# Substitutions in a minibinder against a CDGSH iron-binding domain

The starting design is a helical minibinder of 79 residues, modelled against the strands and loops of an iron-binding zinc finger CDGSH type domain-containing protein from Pseudomonadota.

Target sequence: MSEALVAQKGPYAVKVETGKRYTWCACGRSEGQPYCDGTHKTTDLRPVVYQAEKDTTVYFCGCKQTSTPPLCDGTHNTL

Starting design: SNGPPSEEEIAEYHRTLGRLARRSPEIRREVLALLERGILAPDLMQAILRRNGASEEDATRAVMAILFSPARAIAVLRQ

Backbone model:
């Protein structure tokens, strides 16, 4: 069982565009946070695809311990 | 775009929230009410900010303040 690394203790704000897909790093190891760069392949953790349904700002989890992946739910505040 | 926001950037997020709350009693009242109930709903917070006159950029900064430190956000809103 791999454990996720905390990439940062707070969200990444991203302006998303309708119809685009954003592949969220769940393992915390990516050098291109918040997005997957393939480093998860050394772990049991797998990226989560977010497909934007409207043009808006979303808040991707940075601590990688959210209960609502891939989005921030405030869990970083308890770490 | 690369590292976590600095403490200065986080402080600026909270100053932005404070400015919005001083200009809009609706922002102050509605955001504080949600935070005092333990509700960290970024989509709802953003909608409240935007419909009460915040620019997209200022709304993003204010939501980042809330997510990085809800306790500091509450303190700012109670001032």
């Amino acid at each position: 069982m791999s454990e996720a690394l905390v990439a940062q203790k707070g969200p990444y704000a991203v302006k998303v565009e309708t119809g685009k897909r954003y592949t969220w790093c769940a393992c915390g190891r990516s050098e291109g946070q918040p997005y997957c760069d393939g480093t998860h392949k050394t772990t049991d953790l797998r990226p989560v695809v977010y497909q934007a349904e409207k043009d808006t700002t979303v808040y991707f989890c940075g601590c990688k311990q959210t209960s609502t992946p891939p989005l921030c739910d405030g869990t970083h505040n308890t770490l | 775009s690369n590292g976590p926001p600095s403490e200065e950037e986080i402080a600026e997020y909270h100053r932005t929230l404070g400015r919005l709350a001083r200009r809009s009693p609706e922002i102050r009242r509605e955001v504080l009410a949600l935070l005092e109930r333990g509700i960290l709903a970024p989509d709802l917070m953003q909608a409240i900010l935007r419909r009460n006159g915040a620019s997209e950029e200022d709304a993003t900064r204010a939501v980042m303040a809330i997510l990085f430190s809800p306790a500091r956000a509450i303190a700012v809103l109670r001032q």

The binder's helix 4 provides most of the contact. V63, M64, L67 and F68 cover a patch formed by target G10, P11, A13, Y59 and C72. The backbone of L67 hydrogen-bonds to target H76 and N77, and E56 forms a salt bridge with target K15. From helix 3, P42 rests against target Y59 and Q46 hydrogen-bonds to it. At the edges, binder P4 meets target Q8, and binder P70 meets target N77.

Nothing here is measured: the structures are computed, and each effect on binding reflects how a prediction model judges the interface.

## E56Q and V63L

The first variant combines E56Q and V63L in helix 4, and it scores below the starting design. E56 gives up the charge that pairs with target K15, while a longer side chain replaces the valine against target Y59. The model cannot place this binder reliably, so there are no new contacts to interpret.

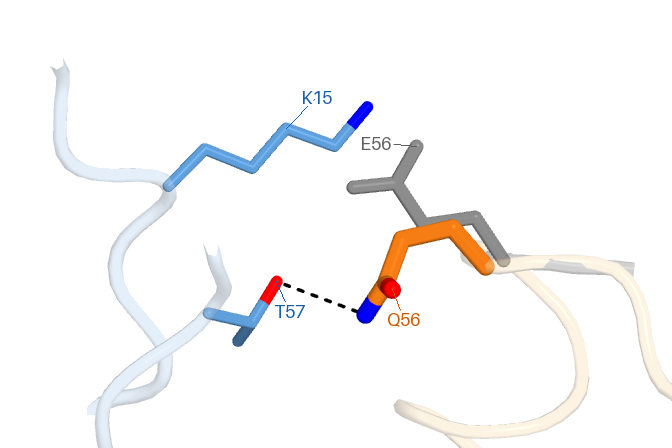
E56Q near target K15 and T57, with the old side chain in gray, the new one in orange and target residues in blue. Only one of the repeated predictions is pictured each time, with dashes for its possible hydrogen bonds; only those that persist from model to model count as bonds in the text.

## E26R and A47E

With E26R in helix 2 and A47E in helix 3, predicted binding is improved, and both are carried forward. Neither position touches the target consistently before or after, so contacts do not explain the gain. An effect on the binder's own helices or surface charge is possible.

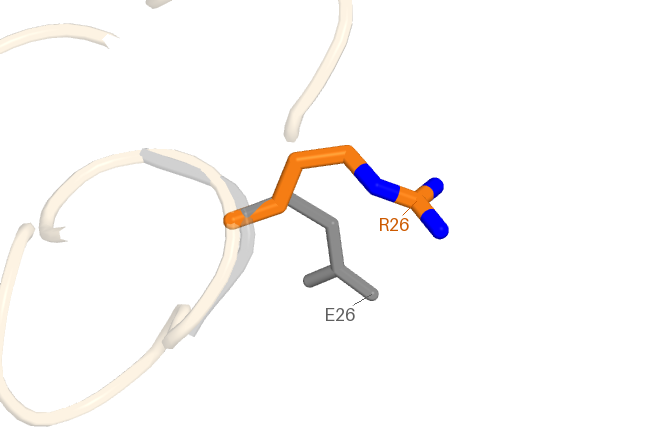
E26R, with no target residue near enough to draw.

## P5H and E56Y

Pairing P5H in the N-terminal loop with E56Y leaves the variant behind the best design so far in the prediction. Binder P5 only grazes target Q8, and histidine just brushes Q8 and P11. The tyrosine still lies against target K15 but trades the salt bridge for hydrogen bonds to target T57, including its backbone. The cost could lie in the bulky ring or in a loop loosened by losing proline.

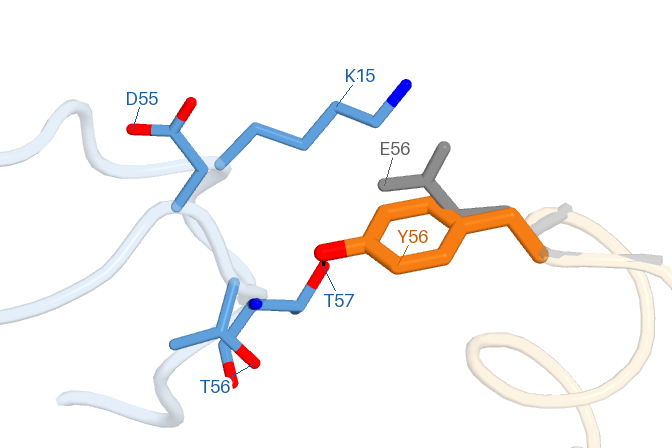
E56Y beside target K15, D55, T56 and T57.

## Q46E

Q46E alone, in helix 3, reduces predicted binding. In the best design so far, the glutamine hydrogen-bonds to target T56, Y59 and the backbone of T57, whereas glutamate keeps only the bond to Y59. The side chains have nearly the same shape, so the likely difficulty is a carboxylate that cannot donate hydrogen bonds and is costly to shield from water.

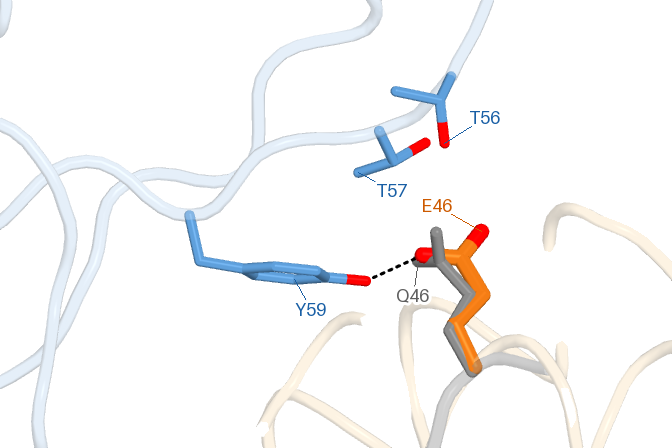
Q46E with target T56, T57 and Y59.

## Q46M and L67H

The variant carrying Q46M and L67H scores far below the best design so far. Methionine lacks the amide that Q46 offers the target strand, and histidine puts a polar ring where leucine fits against target P11, Y59 and C72. Either could be damaging, but the prediction yields no dependable arrangement of the complex to examine.

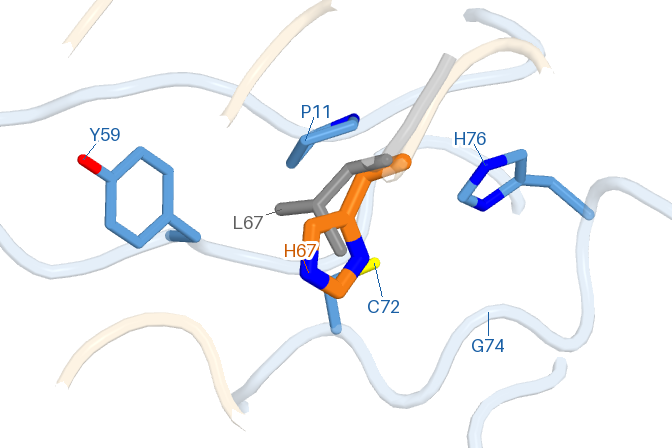
L67H among target P11, Y59, C72, G74 and H76.

## E56D and V63I

E56D with V63I leaves predicted binding essentially unchanged, and the pair is not kept. Isoleucine preserves the valine's contact with target Y59. The shorter aspartate loses target K15, and binder Q46 also loses its hydrogen bonds to the target. This suggests that those polar contacts are dispensable, unless the isoleucine compensates for them.

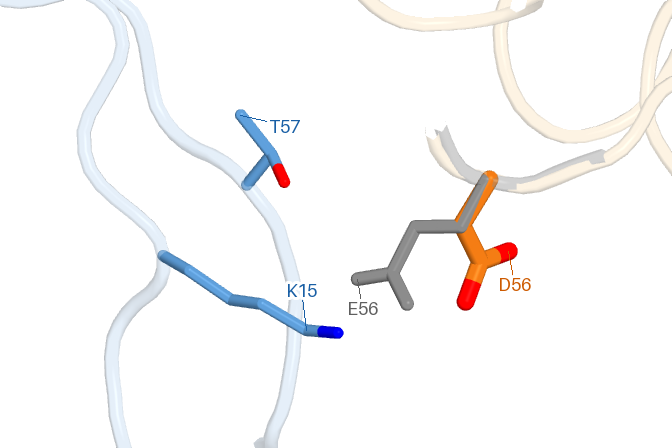
E56D shown with target K15 and T57.

## P42F and E56D

Combining P42F in helix 3 with E56D reduces predicted binding. Phenylalanine extends the proline's contact with target Y59 to V58 and L71. Aspartate again fails to engage the target, and binder Q46 loses its bond to target T56. Since E56D is tolerated alongside V63I, suspicion falls on P42F: a compact, rigid proline may serve this helix better than a larger contact surface.

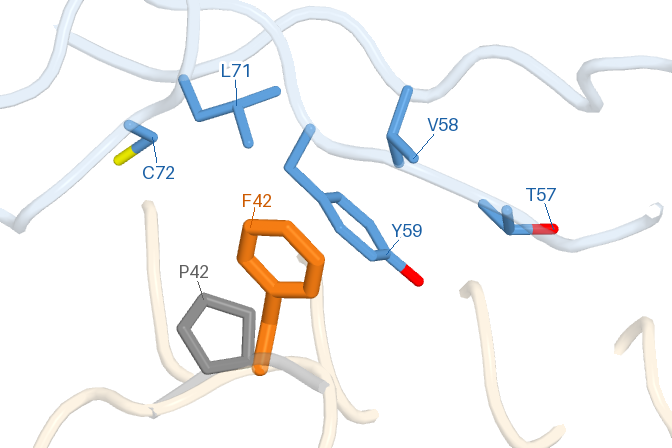
P42F with target T57, V58, Y59, L71 and C72.

## L40M and F68I

L40M, in the loop before helix 3, and F68I, in helix 4, together come out behind in the prediction. Binder L40 skims target D73, G74 and N77, while methionine settles against D73. F68 lies along target K9, G10 and P11, but isoleucine makes only glancing contact with P11, H76 and N77. A flat ring plausibly suits that glycine-proline loop better, though the two effects are not separated.

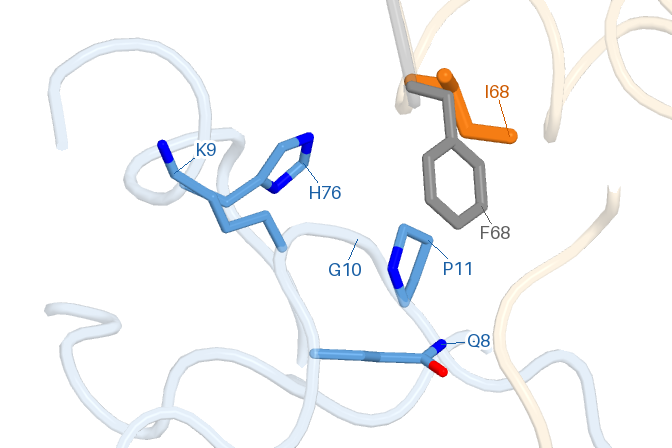
F68I near target Q8, K9, G10, P11 and H76.

## D43Q and Q46H

Two helix 3 substitutions, D43Q and Q46H, score above the best design so far, and both are kept. Where D43 has no lasting contact, glutamine hydrogen-bonds to the backbone of target T57 and rests on V58. Histidine retains Q46's bond to target Y59 and, in place of the bonds to T56 and T57, leans against T57.

Elsewhere, binder E47 gains a salt bridge with target K54, and binder E56 exchanges its salt bridge with K15 for hydrogen bonds to target T57. The pair appears to improve the fit along the target strand, although neither can be credited alone.

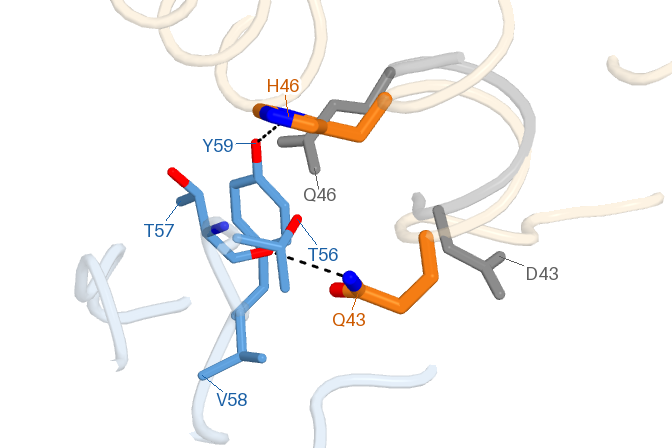
Q46H and D43Q along target T56, T57, V58 and Y59.

## L67M

The single substitution L67M improves predicted binding and joins the best design so far. Leucine contacts target P11, Y59 and C72, whereas methionine lies against P11 and H76. Its backbone keeps the hydrogen bond to target H76 but loses the one to N77. Binder P42 now also reaches target C72. The flexible, unbranched side chain may let the binder seat more comfortably on this patch.

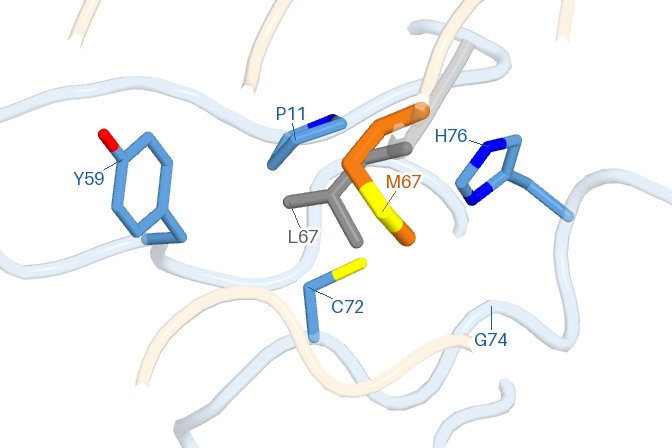
L67M amid target P11, Y59, C72, G74 and H76.

## M64F and M67L

M64F together with the reversion M67L falls far behind in the prediction. Phenylalanine touches target P11, A13 and Y59 just as M64 does, and leucine resumes its earlier contacts. However, binder L40 loses target G74, P42 loses target C72, and E56 loses the backbone of target T57. The reversion probably explains part of the drop, and a rigid ring at 64 may add to it.

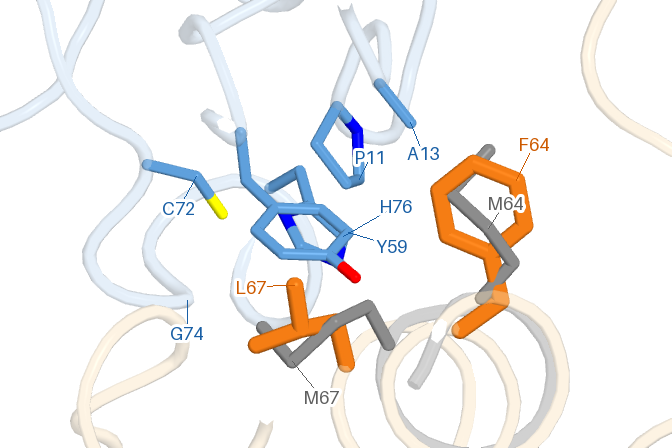
M67L and M64F with target P11, A13, Y59, C72, G74 and H76.

## Q43M and H46W

Predicted binding is greatly reduced by Q43M with H46W. In the best design so far, Q43 hydrogen-bonds to the backbone of target T57 and Y59, and H46 bonds to Y59. Those bonds disappear, although methionine touches target V58 and Y59 and tryptophan covers T57 and Y59. Binder E56 returns from target T57 to K15, and P42 leaves target C72. Hydrophobic bulk seems a poor replacement for polar groups fitted to this strand.

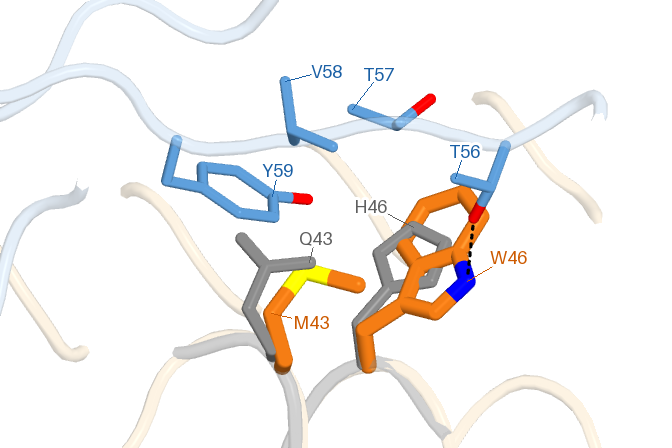
Q43M and H46W beside target T56, T57, V58 and Y59.

## F68R

On its own, F68R scores below the best design so far. The ring's contact with target G10 and P11 is lost, and arginine merely brushes target N77. In line with the isoleucine variant, this suggests that the shallow loop surface prefers an aromatic face.

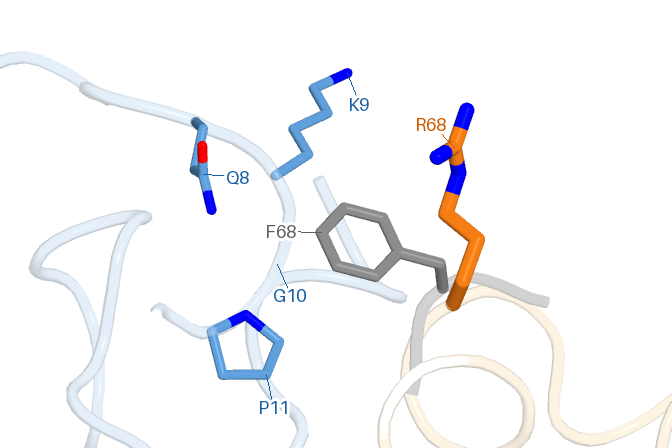
F68R by target Q8, K9, G10 and P11.

## H46E and M67L

H46E combined with M67L sharply reduces predicted binding. Glutamate still hydrogen-bonds to target Y59 but lacks the histidine ring's close fit against T57 and Y59. Leucine's side chain goes back to target Y59 and C72 in place of H76. Binder E56 regains target K15, while L40, P42 and Q43 lose target G74, C72 and the Y59 backbone, respectively. Both substitutions echo earlier unfavorable comparisons, so their costs probably add.

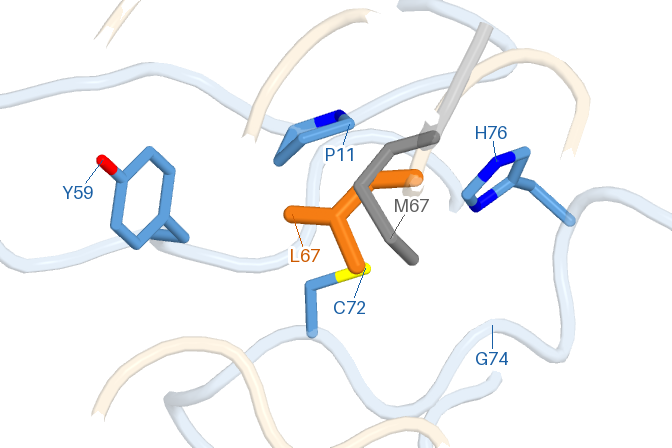
M67L with target P11, Y59, C72, G74 and H76.

## Q43D and A59I

The reversion Q43D, with A59I in helix 4, comes out behind in the prediction. Aspartate loses the glutamine's bonds to the target backbone, and binder residue 59 only skims target Y59 in either form. Binder H46 and E56 loosen their hold on target T57, L40 shifts from target G74 to N77, and F68 picks up target K9. The simplest reading is that position 43 benefits from glutamine's reach and hydrogen-bond donor.

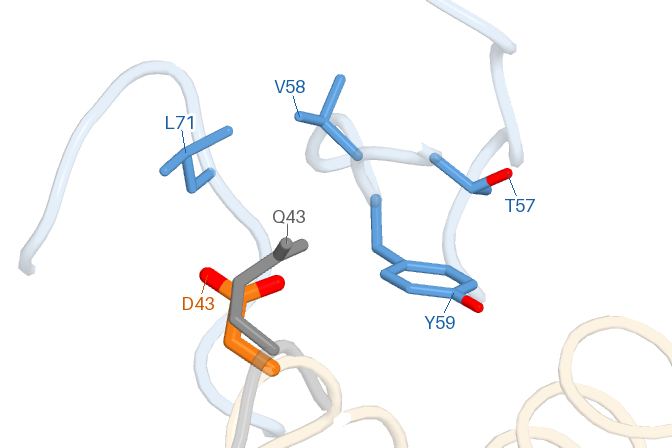
Q43D near target T57, V58, Y59 and L71.

## Q43D and M67L

Making the reversions Q43D and M67L together scores far below the best design so far. Aspartate again disengages from the target strand. Leucine returns to target P11, Y59 and C72, and once more binder L40 and P42 lose target G74 and C72. The drop is larger than for Q43D with A59I, consistent with a separate contribution from methionine.

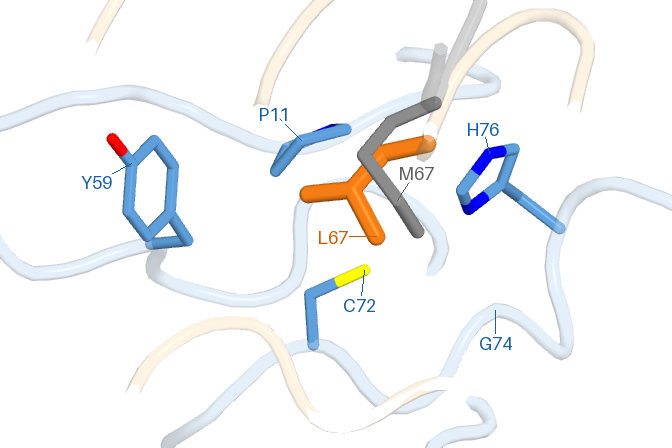
M67L surrounded by target P11, Y59, C72, G74 and H76.

## V63Y and M67T

With V63Y and M67T in helix 4, predicted binding is much reduced. Tyrosine adds bulk where valine meets target Y59, and threonine is short and polar where methionine reaches target P11 and H76. Crowding and lost hydrophobic contact are both plausible, but the binder's placement is too uncertain to tell.

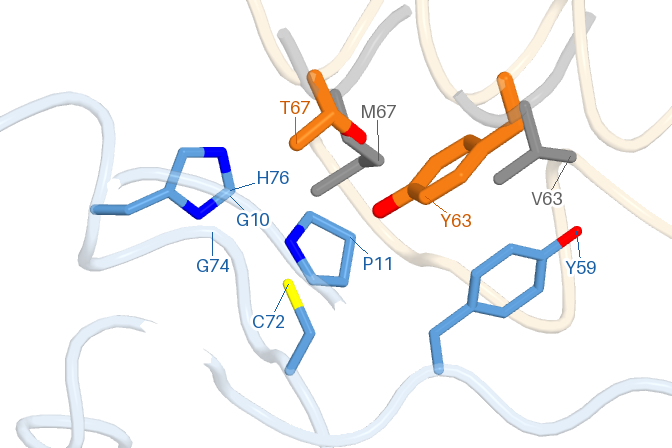
M67T and V63Y with target G10, P11, Y59, C72, G74 and H76.

## The final design and what the target wants

The best design overall carries E26R, D43Q, Q46H, A47E and L67M. It scores far above the starting design, and its interface is predicted with confidence.

Final design: SNGPPSEEEIAEYHRTLGRLARRSPRIRREVLALLERGILAPQLMHEILRRNGASEEDATRAVMAIMFSPARAIAVLRQ

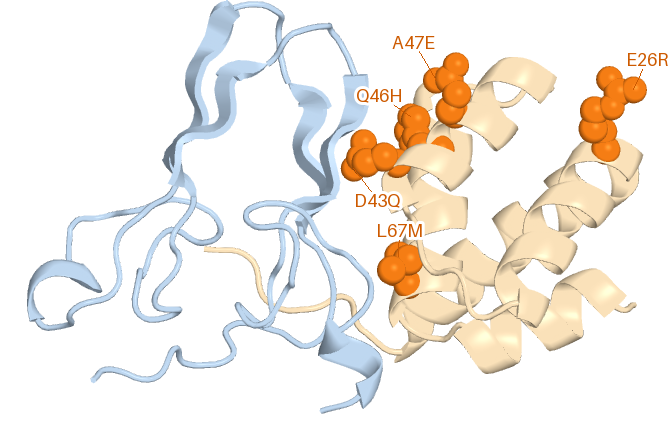
The whole final complex, with the target in pale blue, the binder in pale orange and side chains that differ from the start as orange spheres.

The predictions favor a hydrophobic helix 4 face over target P11 and Y59. The clearest preferences, each tested alone, are methionine over leucine at binder position 67 and phenylalanine over arginine at 68, against target G10 and P11. Paired substitutions give weaker support for keeping M64, a compact valine or isoleucine at 63, and P42 against target Y59 and C72.

Along the target strand from T57 to Y59, the predictions favor neutral polar residues on helix 3: glutamine at 43 to reach the backbone, and histidine at 46 to combine ring contact with a hydrogen bond to Y59. Binder E56 and T60 add hydrogen bonds to target T57, and a salt bridge to target K15 appears optional.

The predictions disfavor acidic residues at binder positions 43 and 46, and loss of the ring at 68. Variants with histidine or threonine at 67, or large aromatics at 42, 46, 56, 63 or 64, also fall behind, though each is tested only alongside another substitution.